The target is a DUF2493 domain-containing protein from Aquabacterium olei: MRVLVCGGLEADDQHAVFHALDLVLTRYQVTVLIHGAARGADTLADQWAVARGIERQVFPVPPEQWERVGLAASPLRNTRMLVAGRPDALVAFPGGPGTEDMVNQARVAGLPVWRPYG

The starting binder was a nanobody, numbered sequentially along its chain: QVQLQESGGGLVQAGGSLRLSCAASGNIFSILAMGWYRQAPGKEREFVAGIDDGGSIYYADSVKGRFTISRDNAKNTVYLQMNSLKPEDTAVYYCAVLTLDPRDPTRIYFYWGQGTQVTVSS

Predicted structure:
Amino acid sequence: MRVLVCGGLEADDQHAVFHALDLVLTRYQVTVLIHGAARGADTLADQWAVARGIERQVFPVPPEQWERVGLAASPLRNTRMLVAGRPDALVAFPGGPGTEDMVNQARVAGLPVWRPYG
Amino acid sequence: QVQLQESGGGLVQAGGSLRLSCAASGNIFSILAMGWYRQAPGKEREFVAGIDDGGSIYYADSVKGRFTISRDNAKNTVYLQMNSLKPEDTAVYYCAVLTLDPRDPTRIYFYWGQGTQVTVSS
């Protein structure tokens, strides 16, 4: 199971992120953790994947995307996570407009979305 | 509907500093990214710096190391600190905001400030 993570949690919310992702592990085989290298939930989920020995596929916003499309580079990275990352599910932690964009794109693509903390 | 209010432009000698501010109001909960573009006379508008909701930051090569973009989330304000200014930095600087359309997530909208003049004398 390829799991995509998003959200805007502060770095000190590690217990909340680890708890939710460990619950996924009790029910499913997680083979890859996918995230956008954003501050917050992405960083914490990356630490979780390292701690649990799970492969990571990371999608930062590359400088050449900013050069090509300017401010649109941010939502384009979320699209690339769906198209190139090919996740089976999204775990969305509380966050801002970038998190909402990721959730909206995932739902349009028919991806299951779990919001463990709303 | 996002409204942008820019400030901080002006005339400065080469080597000097300026700080631009852009305050966003209205439907600010849909803002995915904020940034600065500039347009010198007779040239195309160019992207200078950007910051997104997830903390990703970009600088054009011509300003890297001299300019710093930052965001105050409590005020929904983006700043551009411009140090070591050169005559080549002379331009109208535009604040820009990218928003999400909540009814169609494949549609995005740009909102532009009126622009603020930055003039760097040699």
């Amino acid at each position: 199971m390829r799991v995509l993570v998003c959200g805007g949690l502060e770095a000190d919310d590690q217990h909340a992120v680890f708890h939710a992702l460990d619950l996924v592990l009790t029910r499913y085989q997680v083979t890859v953790l996918i995230h956008g290298a954003a501050r917050g939930a992405d960083t914490l989920a990356d630490q979780w994947a390292v701690a649990r020995g799970i492969e990571r596929q990371v999608f930062p916003v590359p400088p050449e995307q900013w050069e090509r499309v300017g401010l649109a580079a941010s939502p384009l990275r979320n699209t690339r996570m769906l198209v190139a990352g090919r996740p089976d599910a999204l775990v969305a932690f509380p966050g801002g407009p970038g998190t909402e964009d990721m959730v909206n794109q995932a739902r349009v693509a028919g991806l299951p979305v779990w919001r463990p903390y709303g | 509907q996002v409204q942008l209010q820019e400030s901080g432009g002006g005339l400065v000698q080469a080597g000097g500093s300026l700080r631009l501010s852009c305050a966003a109001s209205g439907n600010i909960f849909s803002i995915l990214a904020m940034g600065w573009y500039r347009q010198a006379p007779g040239k195309e508008r160019e992207f200078v710096a950007g910051i997104d909701d997830g903390g990703s930051i970009y600088y054009a090569d011509s300003v890297k190391g001299r300019f710093t973009i930052s965001r105050d989330n409590a005020k929904n304000t983006v700043y551009l600190q411009m140090n070591s200014l050169k005559p080549e930095d002379t331009a109208v600087y535009y604040c820009a905001v990218l928003t999400l359309d909540p009814r169609d997530p494949t549609r995005i909208y740009f909102y532009w400030g009126q622009g603020t003049q930055v003039t760097v004398s040699s």

The site was mostly helical, with adjoining loops. On the target, Pro63, Trp66 and Glu67 met CDR2, Leu71 lay among framework and CDR side chains, and Pro75, Pro97 and Asp101 met CDR1 and CDR3. All structures and outcomes here were computed, with each swap's effect inferred from a predicted complex rather than measured. Each variant was compared with the parent, the best design up to that point.

## Variant 1: L98Y

Leu98 in CDR3 packed against the target's Leu71 and Pro75. With L98Y, predicted affinity was compromised. Tyrosine kept both partners and reached Ala72, but the binder's Leu32 lost the target's Asp101. The larger ring may have nudged the neighbouring loop.

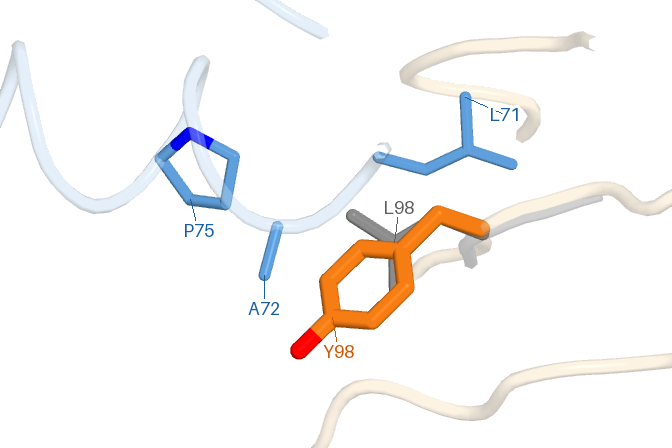
L98Y beside target Leu71, Ala72 and Pro75, with the old side chain gray, the new one orange and target residues blue. In every panel, a dashed line is a polar contact in that particular model; only those that persist from model to model count as bonds in the text.

## Variant 2: L32N, G50H, S56Y, L100F

Leu32 rested on the target's Pro75, Pro97 and Asp101, and Gly50 grazed Trp66 and Leu71. Ser56 touched target Val61, while Leu100 lay against Glu100 and Asp101. This variant was predicted to bind far worse, and the model could not place it reliably. A polar amide against prolines and added bulk elsewhere were both plausible causes.

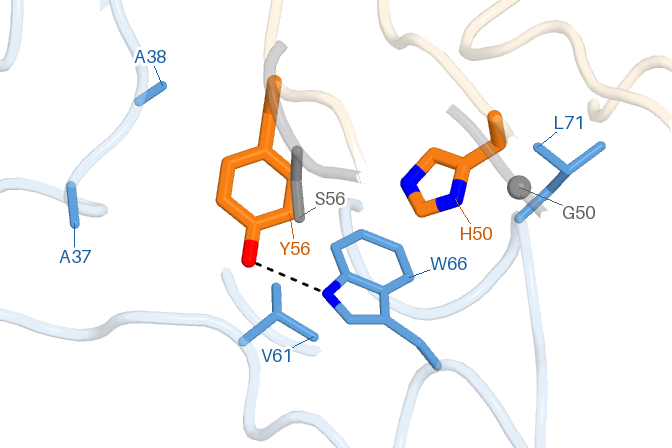
S56Y and G50H with target Ala37, Ala38, Val61, Trp66 and Leu71.

## Variant 3: F29M

Phe29 in CDR1 only brushed the target's Pro97. Computed binding increased with F29M, which became the parent. Methionine was just as peripheral, and the binder's Asp53 stopped packing against target Gly98, so the contacts did not explain the gain.

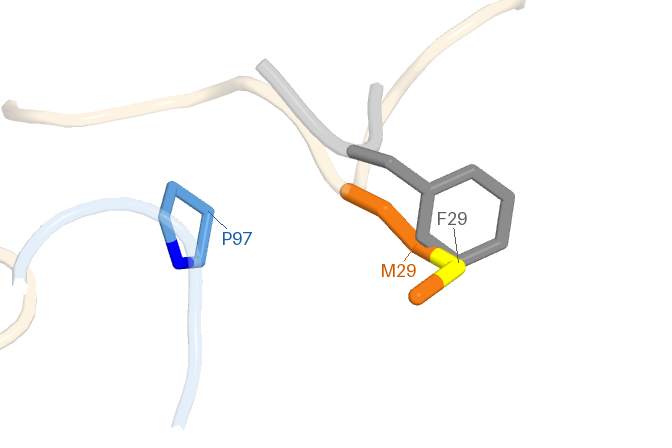
F29M near target Pro97.

## Variant 4: I51M, D52L, S56T, L98A

In CDR2, Ile51 grazed the target's Trp66, Asp52 lay against Trp66 and hydrogen-bonded to Ser74, and Ser56 touched Val61 and hydrogen-bonded to Trp66. Leu98 covered target Leu71 and Pro75. The variant was expected to bind much more weakly than the parent, and no dependable complex emerged. Leucine cannot make aspartate's side-chain hydrogen bond, and alanine covers less than leucine, but neither effect was isolated.

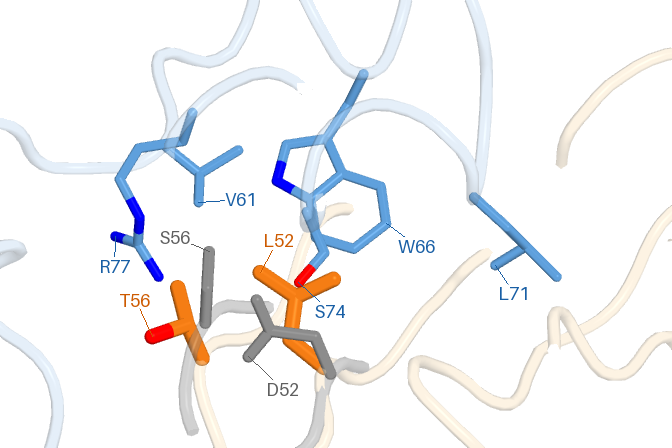
D52L and S56T laid onto the parent's pose, with target Val61, Trp66, Leu71, Ser74 and Arg77.

## Variant 5: M34L, G50N

Met34 in CDR1 made marginal contact with the target's Leu71, as Gly50 did with Trp66 and Leu71. Together, the swaps severely compromised predicted affinity and left the docking uncertain. Gly50 had now been replaced in two such variants, hinting at little room there, although M34L could also have contributed.

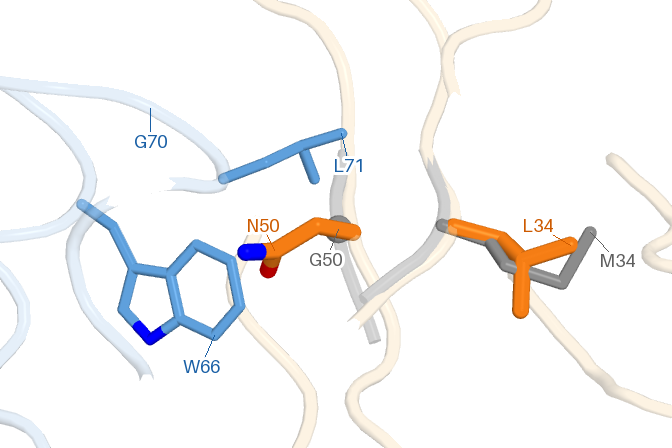
G50N and M34L laid onto the parent's pose, with target Trp66, Gly70 and Leu71.

## Variant 6: L32I, F110Q

Leu32 sat on the target's Pro75 and Pro97, and Phe110 in CDR3 on Leu71. The variant was modelled as binding better, and both swaps were carried forward. Ile32 kept the prolines, whereas Gln110 hardly reached Leu71. The binder's Asp52 gave up packing on target Trp66 and formed a salt bridge with Arg77. A small repositioning may have helped, but neither swap could be credited alone.

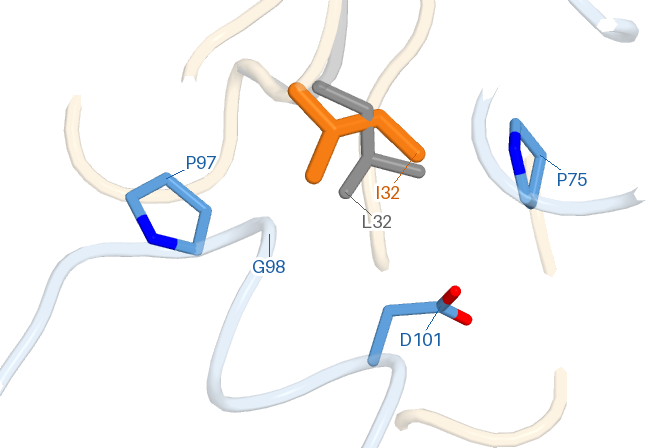
L32I with target Pro75, Pro97, Gly98 and Asp101.

## Variant 7: S30G

Ser30 in CDR1 lay at the fringe of the target's Pro97. S30G made essentially no difference to computed binding and was not adopted. Glycine remained marginal, and the binder's Leu100 picked up Pro97. The serine hydroxyl apparently contributed little.

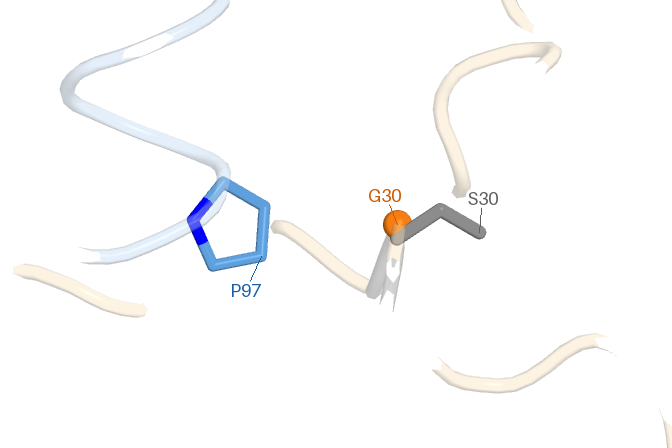
S30G near target Pro97.

## Variant 8: S30G, S56L, I108L, Y109R

Ser30 grazed the target's Pro97, and Ser56 touched Val61. In CDR3, Ile108 packed against target Pro75, while Tyr109 had no consistent partner. This variant was predicted to bind more strongly and became the parent.

Leu56 spanned target Val61 and Trp66, Leu108 kept Pro75, and Arg109 stayed clear of the target. The binder's Leu98 gained Ala72 and its Leu100 gained Pro97. Asp52 lost the salt bridge and its packing on Ser74, though not its hydrogen bond there, and Gly54 rearranged its hydrogen bond to target Arg39. Leucine on a valine and tryptophan surface offered an appealing hydrophobic explanation, but S56L was not tested alone.

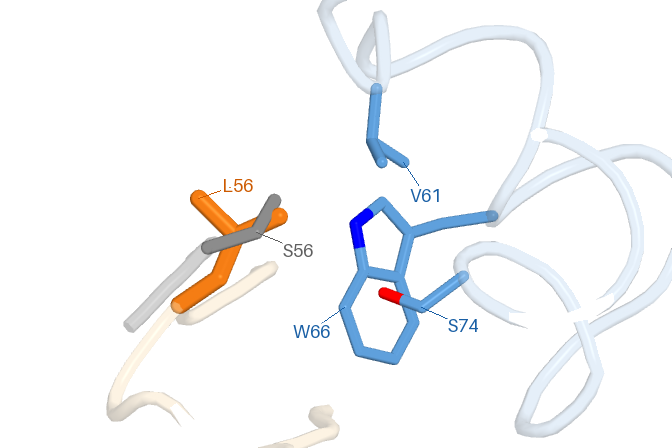
S56L with target Val61, Trp66 and Ser74.

## Variant 9: I31R

Ile31 in CDR1 only skimmed the target's Pro97. Predicted affinity was conserved with I31R, and the parent was retained. Arginine was equally marginal, suggesting a position exposed enough to accept a long, charged side chain.

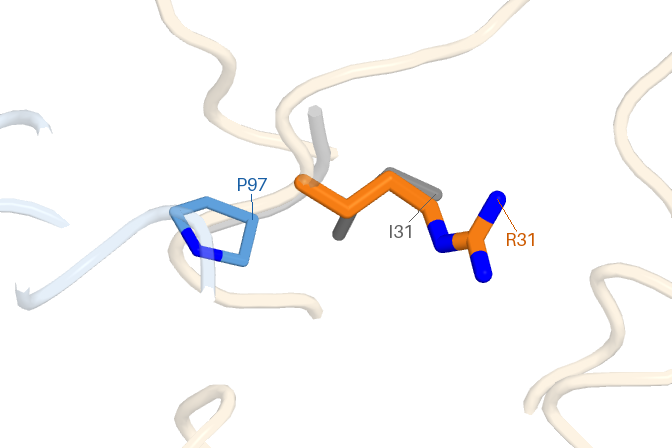
I31R near target Pro97.

## Variant 10: I31V, D52N, L100D, P105L

Ile31 skimmed the target's Pro97, and Asp52 hydrogen-bonded to Ser74. In CDR3, Leu100 packed on target Pro97 and Asp101, and the backbone of Pro105 hydrogen-bonded to Asn104. The variant was expected to bind far worse.

Val31 stayed peripheral and Asn52 kept its bond, but Asp100 lost steady contact and Leu105 only grazed Asn104. The binder's Ile32, Gly54 and Leu56 also lost contacts. Aspartate near the target's acidic Glu100 and Asp101 may have been repelled, and removing proline may have loosened CDR3.

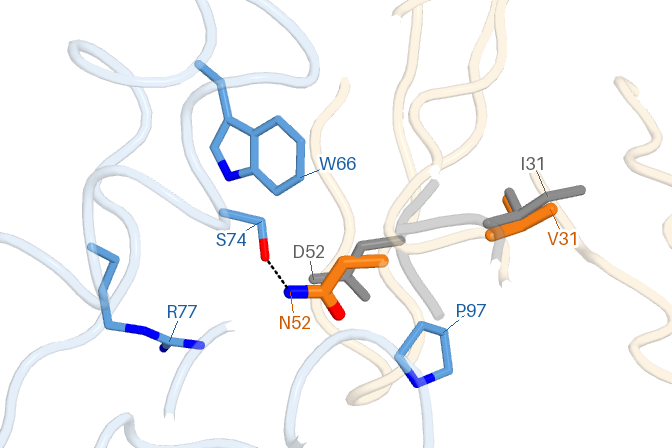
D52N and I31V with target Trp66, Ser74, Arg77 and Pro97.

## Variant 11: I31R, G50L

Ile31 lay at the edge of the target's Pro97, and Gly50 just reached Trp66 and Leu71. Computed binding decreased sharply. Leu50 did pack on both residues, but framework Phe47 lost target Leu71, Leu56 lost Val61, and Gly54 lost its bond to Arg39. The binder's Tyr37 gained a hydrogen bond to the Leu71 backbone.

Since I31R alone had been neutral, G50L was the likely cause. A side chain here probably wedged the surfaces apart, which would also fit the histidine and asparagine variants.

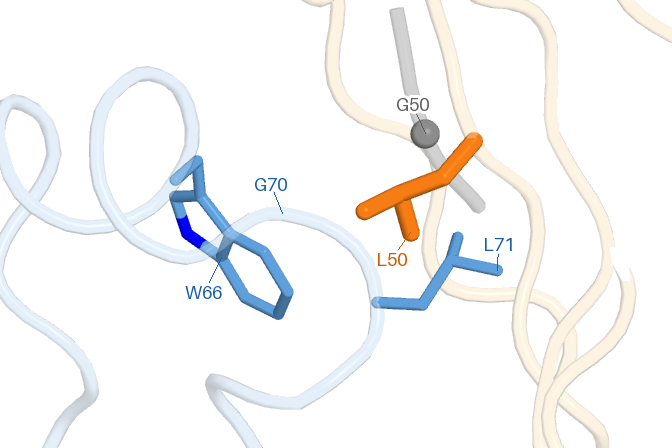
G50L with target Trp66, Gly70 and Leu71.

## Variant 12: L56I

Leu56 lay across the target's Val61 and Trp66. With L56I, the binder was predicted to bind more weakly than the parent. Isoleucine kept both partners, and the binder's Leu98 gained target Pro75, so no lost contact accounted for the drop. Branching nearer the backbone may simply have fitted less well.

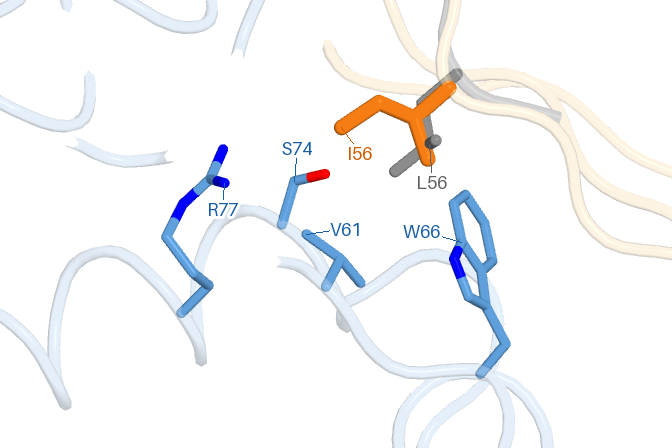
L56I with target Val61, Trp66, Ser74 and Arg77.

## Variant 13: M34E, L56S, Y58S, T106S

Met34 grazed the target's Leu71, and Leu56 covered Val61 and Trp66. Tyr58 in CDR2 packed on target Pro63, Trp66 and Glu67 and hydrogen-bonded to Glu67, while Thr106 in CDR3 rested on Asn104 and Val108. Modelled affinity was badly compromised.

Glu34 remained marginal, Ser56 kept only Val61, and Ser106 had no lasting contact. Ser58 touched Trp66 and bonded to the Pro63 backbone but lost Glu67. The binder's Phe47 shifted from target Gly70 and Leu71 toward Glu67. Stripping nonpolar surface from both CDR2 and CDR3 probably unseated the binder.

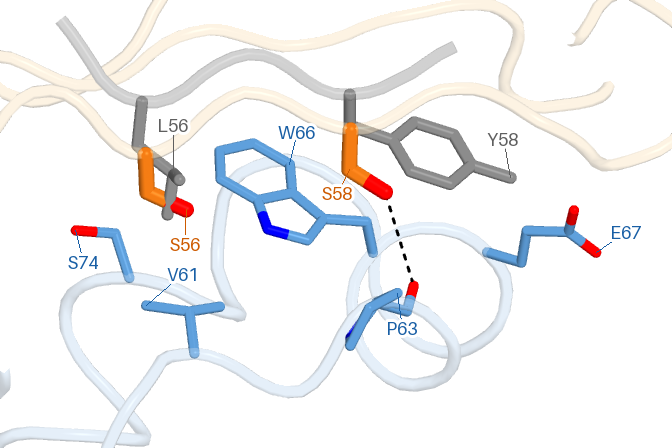
Y58S and L56S with target Val61, Pro63, Trp66, Glu67 and Ser74.

## Variant 14: G54Y, Y58E

The backbone of Gly54 in CDR2 hydrogen-bonded to the target's Arg39, and Tyr58 engaged Pro63, Trp66 and Glu67. This pair was expected to bind worse. Tyr54 traded Arg39 for packing on target Gly8, Ala38 and Gly98 and hydrogen bonds to the backbone of Gly98 and Thr99. Glu58 kept Pro63 and Trp66 but lost Glu67, and the binder's Phe47 again left Leu71. Repulsion between the glutamates may have outweighed the new contacts, though G54Y could itself have been costly.

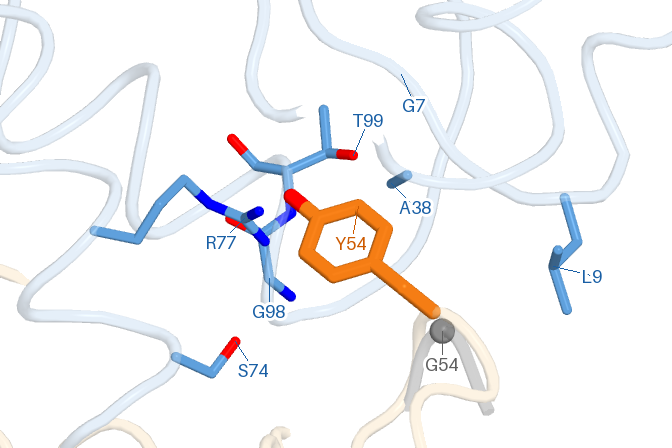
G54Y with target Gly7, Leu9, Ala38, Ser74, Arg77, Gly98 and Thr99.

## Variant 15: L56S, Y58S

Leu56 and Tyr58 together covered the target's Val61, Pro63, Trp66 and Glu67. Computed binding decreased with the two serines. Ser56 hydrogen-bonded to Trp66 and Ser58 to the Pro63 backbone, but the Glu67 bond disappeared, and the binder's Phe47 and Ile32 lost target Leu71 and Pro75, respectively. Small polar groups seemed a poor substitute for broad packing. The drop was milder than in variant 13, suggesting that M34E, T106S or both had added to the loss there.

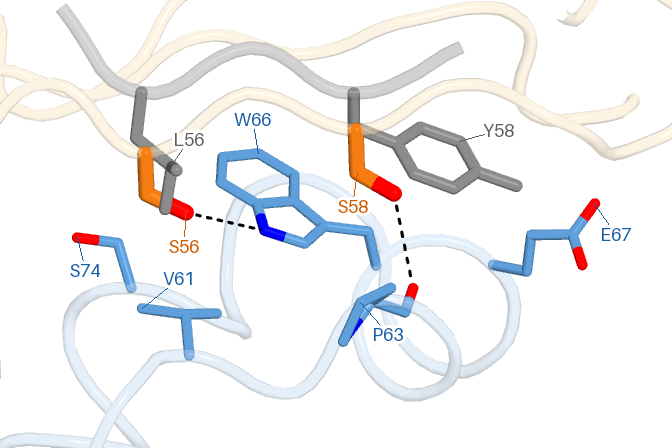
Y58S and L56S with target Val61, Pro63, Trp66, Glu67 and Ser74.

## Variant 16: A33F

Ala33 in CDR1 sat directly against the target's Leu71. With A33F, the binder was predicted to bind far more weakly than the parent, and it could not be docked with any certainty. Where a methyl group already reached the target, a phenyl ring most likely had no room.

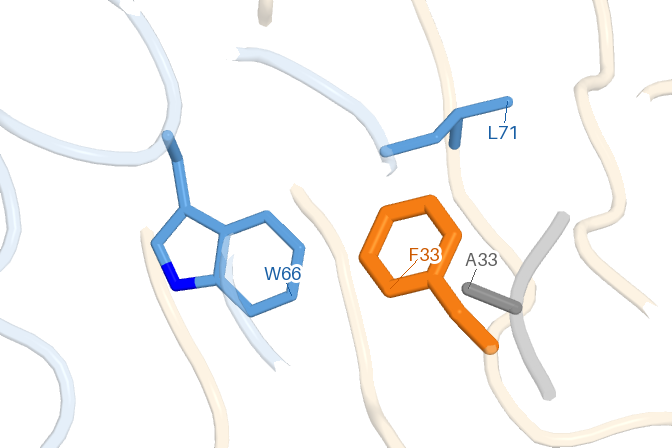
A33F with target Trp66 and Leu71.

## What the target wants

The best design was variant 8, carrying F29M, S30G, L32I, S56L, I108L, Y109R and F110Q. It had a confidently modelled interface and was predicted to bind far better than the starting nanobody.

Its sequence was: QVQLQESGGGLVQAGGSLRLSCAASGNIMGIIAMGWYRQAPGKEREFVAGIDDGGLIYYADSVKGRFTISRDNAKNTVYLQMNSLKPEDTAVYYCAVLTLDPRDPTRLRQYWGQGTQVTVSS

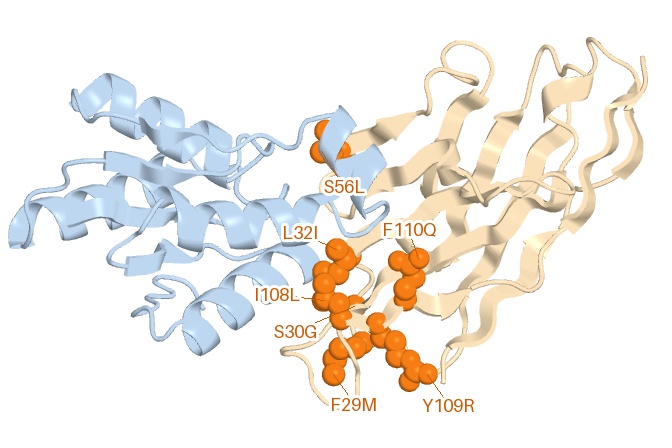
The final complex, with the target pale blue, the binder pale orange and side chains that differ from the start as orange spheres.

The predictions favored a close, largely nonpolar fit around the target's Trp66 and Leu71. On the binder, that meant small residues at Ala33 and Gly50, with Phe47 and Leu98 flanking Leu71. Leucine was preferred to isoleucine at 56, beside a tyrosine at 58 that could both pack on Trp66 and bond to Glu67. Aliphatic side chains at 32, 100 and 108 covered the target's Pro75 and Pro97.

The best model also kept hydrogen bonds from binder Asp52, Asp53, Gly54 and Pro105 to target Ser74, Gly98, Arg39 and Asn104, respectively, with Thr106 resting on Val108. Binder positions 30 and 31 tolerated the changes tried singly.

The predictions argued most clearly against added bulk at 33, 50 and 98. On the less direct evidence of combined swaps, they also disfavored shrinking 56 and 58, or placing acidic residues at 58 and 100, near the target's own carboxylates.